# An antibody Fv at the cysteine loop of a TusA family protein

A cysteine, set between a leucine and a proline where a loop runs into a helix, marks this site on a bacterial TusA family sulfurtransferase. The binder was an antibody Fv. All structures here were computed, and every judgment about binding comes from calculation rather than experiment.

Target: MSSPGETTLDTRGLLCPQPIIDLASALGQLAVGEEILILSDDMAFELDLRAWCAGTGHELLDLTSEGPVYRARVRKQARG

Starting Fv: VH: EVQLVESGGGVVQPGGSLRLSCVASGFTVSKSILNWVRQAPGKGLEWVAFVWFEVDEEYYAESVRGRFTISRDDSKNTVFLQMDSLRPEDTAIYYCAKNEILRGGRNASIYIAHWGQGTLVTVSS VL: QSALTQPASVSGSPGQSITISCTGTSSDVGRLRFVSWYRQHPGEAPKAIIFDASKRPSGISNRFSGSKFGNTASLTISGLQAEDEADYYCAADPILIAWLFGGGTKVTVL

The two are predicted to dock like this:
Amino acid sequence: MSSPGETTLDTRGLLCPQPIIDLASALGQLAVGEEILILSDDMAFELDLRAWCAGTGHELLDLTSEGPVYRARVRKQARG
Amino acid sequence: EVQLVESGGGVVQPGGSLRLSCVASGFTVSKSILNWVRQAPGKGLEWVAFVWFEVDEEYYAESVRGRFTISRDDSKNTVFLQMDSLRPEDTAIYYCAKNEILRGGRNASIYIAHWGQGTLVTVSS
Amino acid sequence: QSALTQPASVSGSPGQSITISCTGTSSDVGRLRFVSWYRQHPGEAPKAIIFDASKRPSGISNRFSGSKFGNTASLTISGLQAEDEADYYCAADPILIAWLFGGGTKVTVL
Repeated sequence: MSSPGETTLDTRGLLCPQPIIDLASALGQLAVGEEILILSDDMAFELDLRAWCAGTGHELLDLTSEGPVYRARVRKQARG
Repeated sequence: EVQLVESGGGVVQPGGSLRLSCVASGFTVSKSILNWVRQAPGKGLEWVAFVWFEVDEEYYAESVRGRFTISRDDSKNTVFLQMDSLRPEDTAIYYCAKNEILRGGRNASIYIAHWGQGTLVTVSS
Repeated sequence: QSALTQPASVSGSPGQSITISCTGTSSDVGRLRFVSWYRQHPGEAPKAIIFDASKRPSGISNRFSGSKFGNTASLTISGLQAEDEADYYCAADPILIAWLFGGGTKVTVL
């Protein structure tokens, strides 16, 4: 259940690059400073997400895993 | 049918500016992923810039960052590349190119499916 | 930007098969997930001939095939014909931000 001003995006069962595509689309609907929680069980997700946030400038606030599932919190940033 | 037509190339002195246009038909630029790709005479392809307008994401090759800027005019379904502080090494044919994203089941495929014919930019004294 | 490594040239006789390699570095391990191949005849724009490492866009001859193993992608042209004489580029977009192109391979038909 998401908090006010937070979007939860469940991409479990999807393979790369689909989780990153869905994240980009979801962030496009948010205002700068808003956050999204994304779930993924794709083995490449951590590497892809870290590289994507570094390239786009969106802030990766937290990335944890519990079994095969990654949970990540991303804050939308203005383009640099 | 999908088409991309570049224009605005020409000869300019170092330090000068040019604005390239890419007129699209058969798809909407505001809902697409577009690239600028250049090719210096006798050389290979070099990616220059990427834009995904729908989600407000854009990215530039390090060699052009700070000098080149992408913009659009949705009423004309047109993408622009503003090129400032031009250098001789920017001499190239510039292509406008569209990604295709093919979704299937649990995954997607991405490639540069459509290319314009290019416009020549020459930077020389 | 790092480049994918391709041989500068490959040649073959009509009817033969040739293979063009496209190799990333160890830091590029994920970069070949979306490998695509582009053919460019002299004076023309590139045209996609392979995507997703091995799939052909509509209208592309089945003489063109692609594969990937480890950090190397391969394009094979079977039944080589004169019109296959062109430059061939591999490309990858590993994180949906930027395309990384190989240096290109000139194919000559003898």

Antibody residues are called heavy or light and numbered sequentially along each chain. Each mutant was built on the best design so far, the template, and compared with it.

## Heavy Tyr59 to Ile

Changing heavy Tyr59 to Ile, in CDR-H2, increased predicted affinity. The tyrosine had grazed target Gly55; isoleucine grazed both Gly55 and Thr56, while heavy Val55 lost target Gly28. Such faint contacts hardly explain the gain. This mutant became the template.

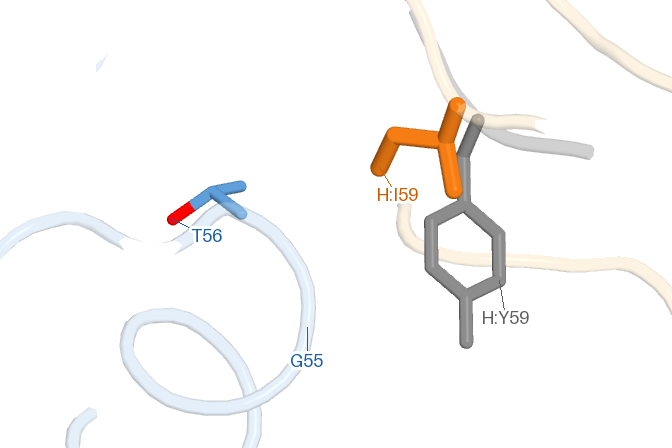
Heavy Tyr59 to Ile beside target Gly55 and Thr56, with the old side chain gray, the new orange and the target blue. In every panel, a dashed line is a polar contact in that particular model; the text counts only contacts that most of the models share.

## Heavy Asn107 to Leu, light Ile97 to Arg

Heavy Asn107 to Leu with light Ile97 to Arg ranked far worse. Leucine rested on target Leu15, which asparagine had only brushed. In CDR-L3, arginine hydrogen-bonded to the backbone of target Ala51 but gave up isoleucine's packing on target Trp52, perhaps a poor trade on a nonpolar patch.

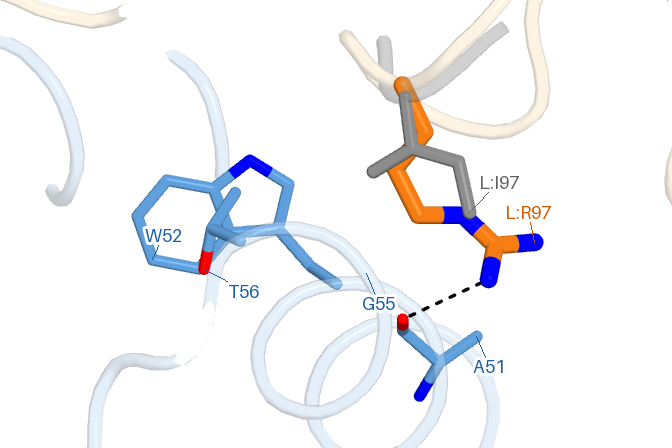
Light Ile97 to Arg with target Ala51, Trp52, Gly55 and Thr56.

## Heavy Trp52 to Ile, Val55 to Thr and Arg106 to Phe

Together, heavy Trp52 to Ile, Val55 to Thr and Arg106 to Phe were predicted to diminish binding sharply. Isoleucine lost tryptophan's hold on target Ile21 and Ala24, while threonine kept valine's contacts. Phenylalanine still touched target Leu15, but the hydrogen bonds to the Gly13 and Leu15 backbone disappeared. Either loss could have mattered.

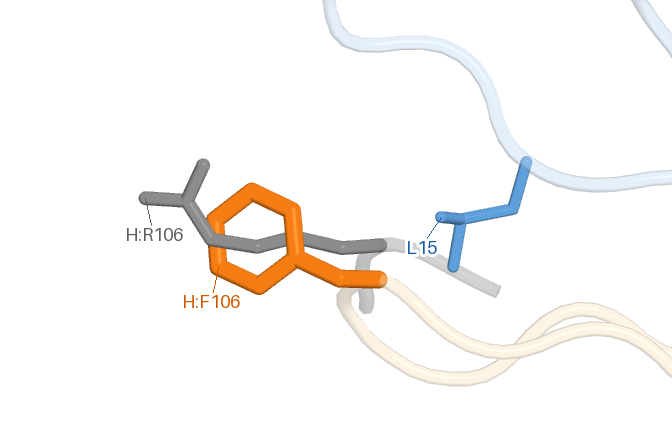
Heavy Arg106 to Phe near target Leu15, with the old binder laid onto the new pose.

## Light Phe34 to Asp

Light Phe34 to Asp, in CDR-L1, was predicted to be harmless. The ring's packing on target Cys16 and Pro17 vanished, but light Arg31 gained a salt bridge to target Asp48, possibly compensating. The template stayed.

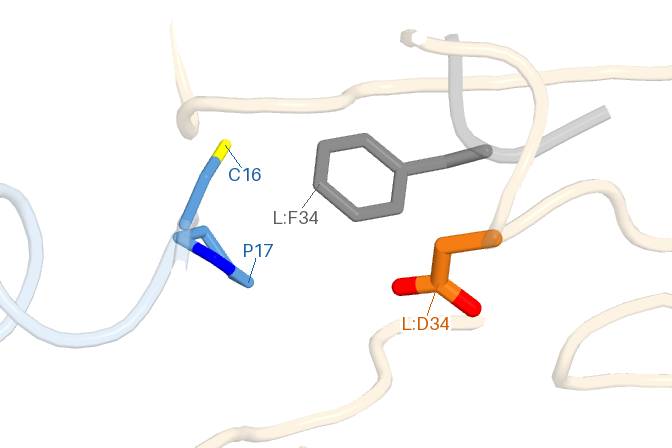
Light Phe34 to Asp with target Cys16 and Pro17.

## Heavy Val55 to Leu, Arg103 to Tyr and Ala108 to Tyr

With heavy Val55 to Leu, Arg103 to Tyr and Ala108 to Tyr, predicted affinity fell steeply. The original residues had met target Ala24 and Ser25, Gln18, and Pro17, respectively. Crowding is conceivable, but the mutant could not be placed reliably, so the cause remained unknown.

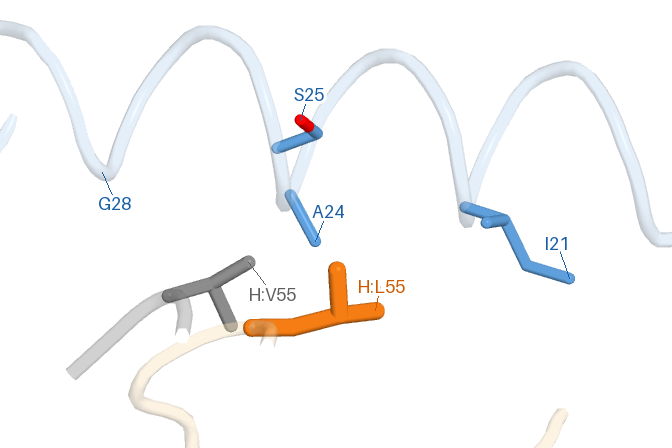
Heavy Val55 to Leu near target Ile21, Ala24, Ser25 and Gly28.

## Light Ile95 to Phe

Light Ile95 to Phe ranked worse. This CDR-L3 isoleucine bridged two parts of the site, touching target Pro17 and Ile20 on one side and Asp48 and Trp52 on the other. Phenylalanine kept only the first pair, suggesting that a flat ring fitted the gap less well.

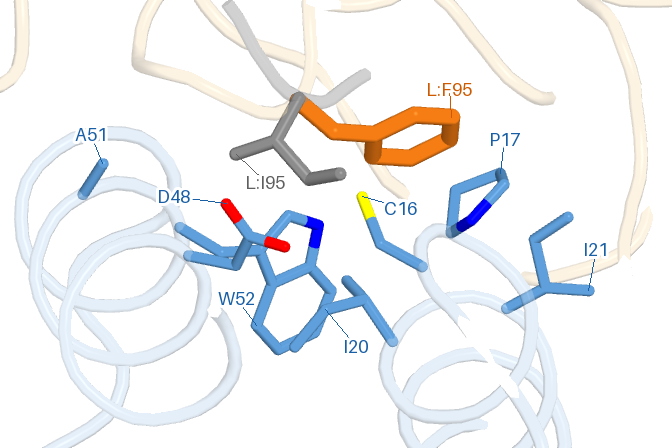
Light Ile95 to Phe among target Pro17, Ile20, Asp48 and Trp52.

## Heavy Arg103 to Phe, light Arg31 to Met and Phe34 to Ile

Combining heavy Arg103 to Phe with light Arg31 to Met and Phe34 to Ile was expected to reduce affinity. In CDR-H3, phenylalanine replaced a hydrogen bond to target Gln18 with packing, plausibly a poor match for an amide. Light Ile34 kept target Pro17 but lost Cys16, and neither residue at light 31 made steady contact.

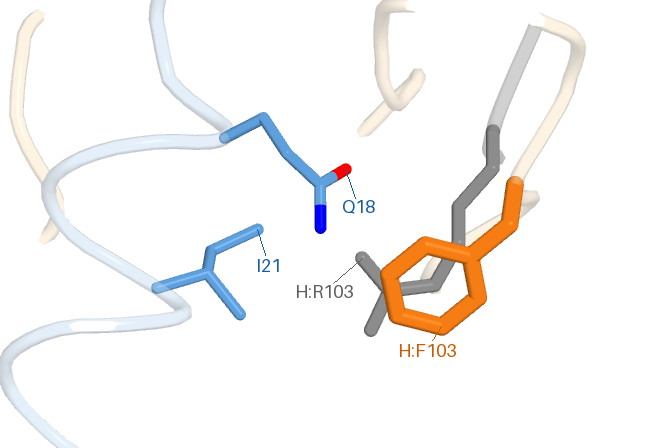
Heavy Arg103 to Phe beside target Gln18 and Ile21.

## Heavy Ile59 to Tyr and Asn107 to Leu

Heavy Ile59 to Tyr plus Asn107 to Leu was predicted to be very harmful. The reversion undid the earlier gain, and heavy 59 and Glu57 both lost target Thr56. Leucine again lay against target Leu15. It had now appeared in two large losses, though never alone.

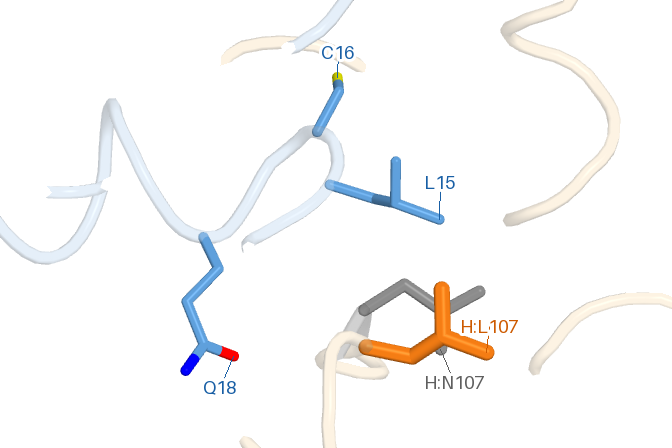
Heavy Asn107 to Leu near target Leu15, Cys16 and Gln18.

## Heavy Arg103 to Gln, light Pro94 to Val

Heavy Arg103 to Gln and light Pro94 to Val were jointly predicted to boost binding. Glutamine preserved the hydrogen bond to target Gln18 with a shorter, neutral side chain. Light 94 made no steady contact either way, though removing proline might have relaxed CDR-L3. Their contributions could not be separated, and both entered the template.

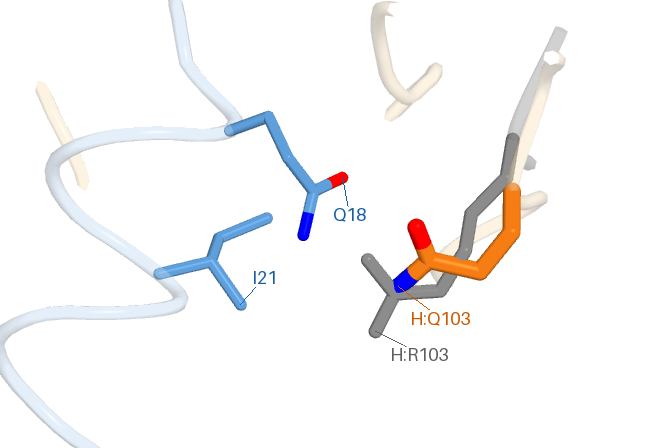
Heavy Arg103 to Gln beside target Gln18 and Ile21.

## Heavy Asn107 to Asp

Heavy Asn107 to Asp left predicted affinity about the same. The two side chains are nearly identical in shape and both sat against target Leu15, so the charge seemed tolerated. The template kept asparagine.

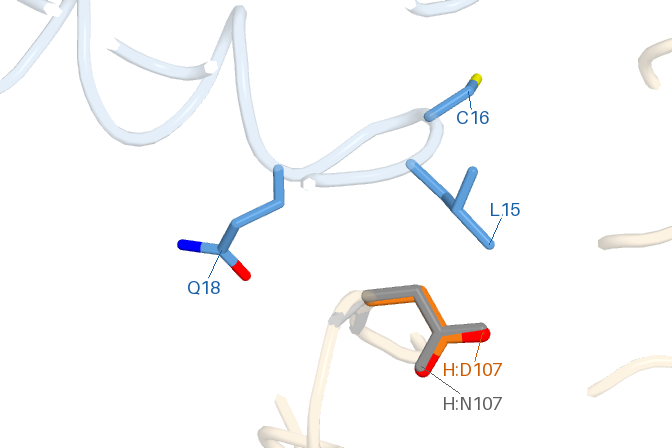
Heavy Asn107 to Asp near target Leu15, Cys16 and Gln18.

## Heavy Asn99 to Gln and Asn107 to Asp, light Phe34 to Asp

Heavy Asn99 to Gln, heavy Asn107 to Asp and light Phe34 to Asp together ranked better. Gln99 made no steady target contact, Asp107 stayed on target Leu15, and Asp34 again released Cys16 and Pro17. However, heavy Ile101 now reached target Ile21, and light Arg33 reached Cys16. Each aspartate had been neutral alone, so Gln99 or the combination may have resettled the loops. All three were carried forward.

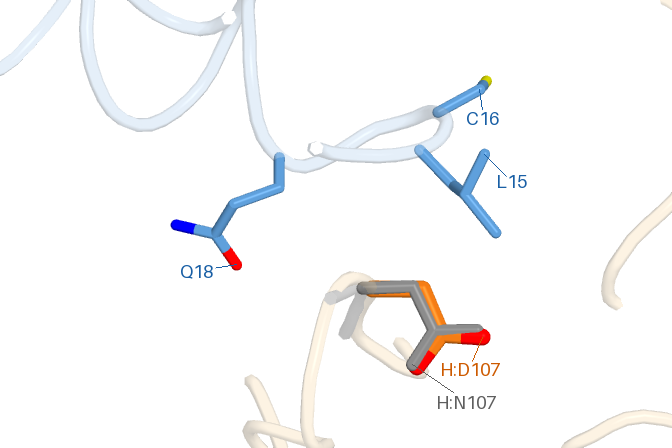
Heavy Asn107 to Asp with target Leu15, Cys16 and Gln18.

## Heavy Glu58 to Arg, light Ile97 to Leu

Predicted affinity decreased with heavy Glu58 to Arg and light Ile97 to Leu. Leucine kept isoleucine's contacts, although target Pro17 lost heavy Ala108 and light Ile95. The charge reversal was the likelier cause, replacing a salt bridge to target Arg79 with a backbone hydrogen bond and bringing like charges together.

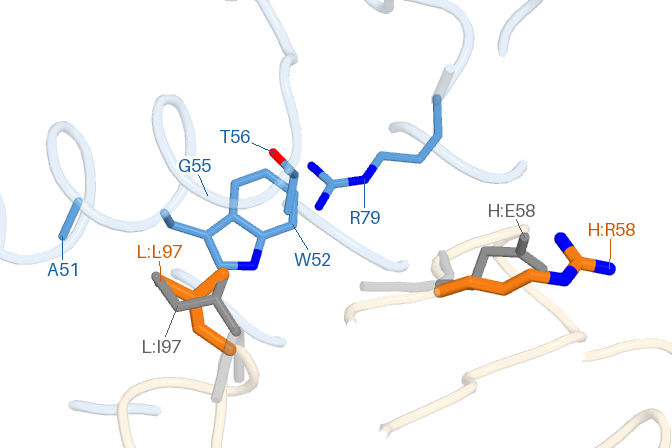
Light Ile97 to Leu and heavy Glu58 to Arg with target Ala51, Trp52, Gly55, Thr56 and Arg79.

## Heavy Gln103 to Trp and Arg106 to Val

Heavy Gln103 to Trp with Arg106 to Val was predicted to be harmful. Valine retained the packing on target Leu14 and Leu15 and the main-chain bond to Leu15. Tryptophan touched target Gln18 without hydrogen-bonding to it, making that the more visible loss.

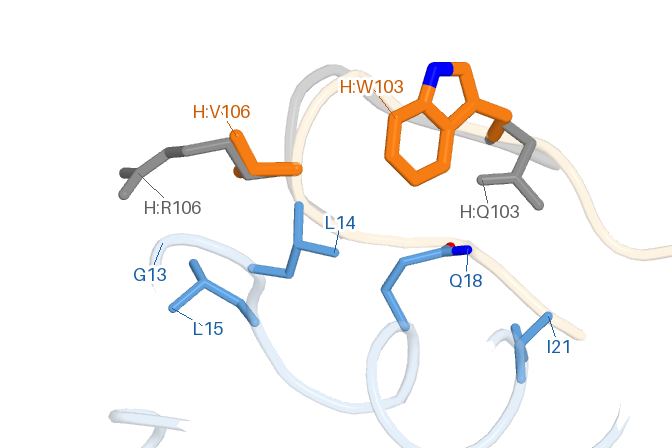
Heavy Arg106 to Val and Gln103 to Trp with target Gly13, Leu14, Leu15, Gln18 and Ile21.

## Heavy Gln103 to Arg, light Ile95 to Leu

Heavy Gln103 to Arg alongside light Ile95 to Leu was expected to reduce affinity. Arginine traded the bond to target Gln18 for a salt bridge to Asp22. Leucine kept target Asp48 but lost Pro17, Ile20 and Trp52, hinting that the branch point mattered, though the mutations were not separated.

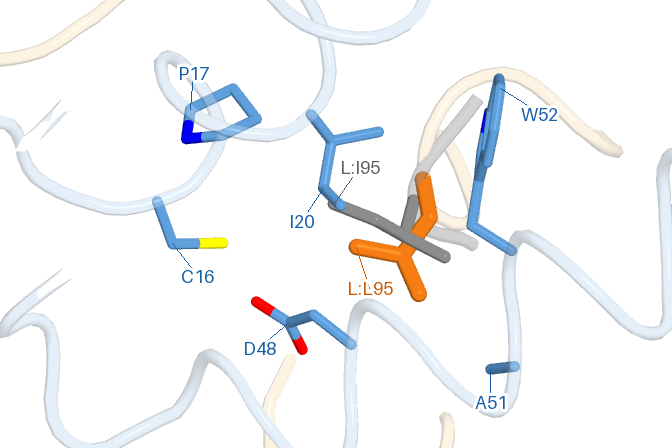
Light Ile95 to Leu among target Pro17, Ile20, Asp48 and Trp52.

## Light Ile97 to Pro

Light Ile97 to Pro ranked far worse. Proline held target Trp52 but lost Ala51 and Gly55, and distant heavy Arg106 lost its packing on target Leu15. The rigid ring probably covered less of the helix and may have distorted CDR-L3.

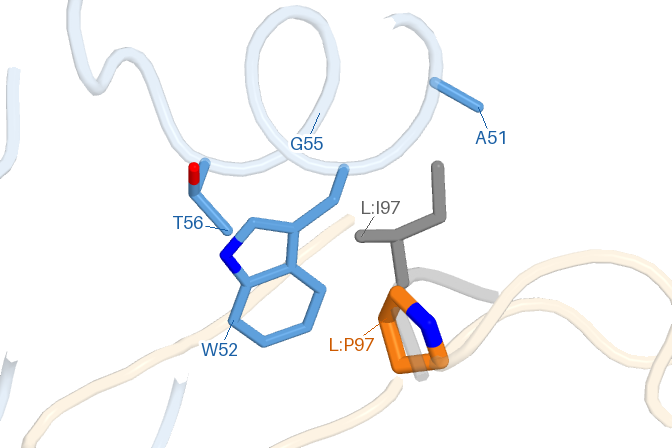
Light Ile97 to Pro with target Ala51, Trp52, Gly55 and Thr56.

## Heavy Ile33 to Gly, Glu57 to Leu and Ile59 to Tyr

Heavy Ile33 to Gly, Glu57 to Leu and Ile59 to Tyr greatly decreased predicted affinity. Leucine lost glutamate's hydrogen bond to target His58 and its packing on Thr56, which Tyr59 now touched. Position 33, in CDR-H1, made no steady contact, but glycine may have removed support for heavy Trp52, which left target Ala24.

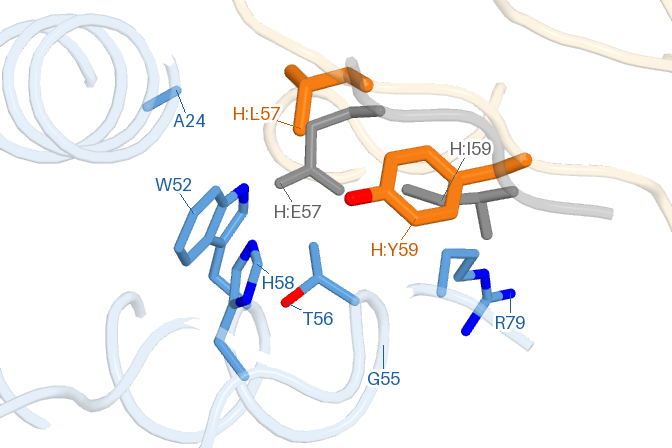
Heavy Glu57 to Leu and Ile59 to Tyr near target Ala24, Trp52, Thr56 and His58.

## Light Ile95 to Thr

Light Ile95 to Thr was predicted to diminish binding. Threonine kept target Ile20 and Asp48 but lost Pro17 and Trp52. It branches like isoleucine yet is shorter and polar, so branching alone apparently did not suffice.

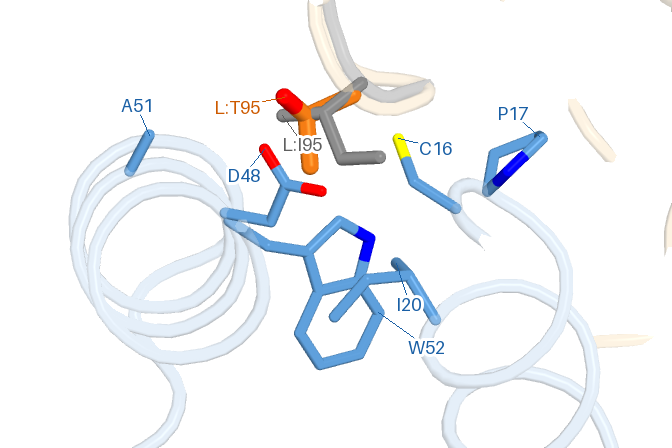
Light Ile95 to Thr among target Pro17, Ile20, Asp48 and Trp52.

## The final design

The best design ranked far better than the start, with a confidently predicted interface. It carried heavy Ile59, Gln99, Gln103 and Asp107, and light Asp34 and Val94.

Final Fv: VH: EVQLVESGGGVVQPGGSLRLSCVASGFTVSKSILNWVRQAPGKGLEWVAFVWFEVDEEIYAESVRGRFTISRDDSKNTVFLQMDSLRPEDTAIYYCAKQEILQGGRDASIYIAHWGQGTLVTVSS VL: QSALTQPASVSGSPGQSITISCTGTSSDVGRLRDVSWYRQHPGEAPKAIIFDASKRPSGISNRFSGSKFGNTASLTISGLQAEDEADYYCAADVILIAWLFGGGTKVTVL

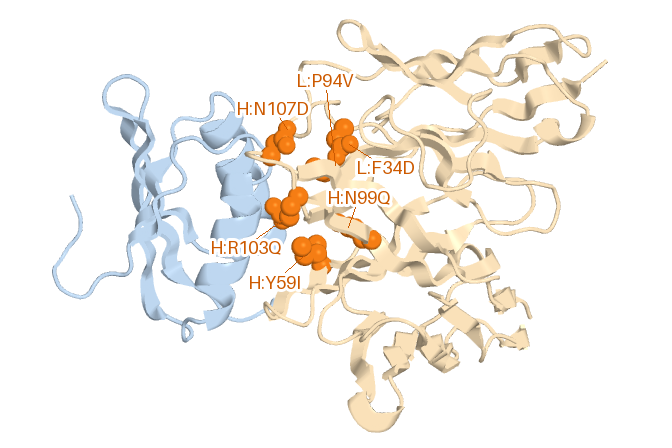
The final complex, target pale blue and binder pale orange, with side chains that differ from the start as orange spheres.

## What this target wants

The predictions favor isoleucine at light 95, spanning target Pro17, Ile20, Asp48 and Trp52, and an aliphatic side chain such as isoleucine at light 97, covering target Ala51, Trp52 and Gly55. Isoleucine also outranked tyrosine at heavy 59.

Evidence from combined mutations, which is less certain, favors tryptophan at heavy 52 against target Ala24, glutamine at heavy 103 bonding to target Gln18, and glutamates at heavy 57 and 58 for target His58 and Arg79. It also favors keeping heavy 106's main-chain bond to target Leu15, with asparagine or aspartate at heavy 107. Light 34 needed no ring.

The calculations argue against phenylalanine or threonine at light 95 and proline at light 97. More tentatively, they disfavor aromatics at heavy 103, leucine at heavy 107, and arginine at heavy 58 or light 97.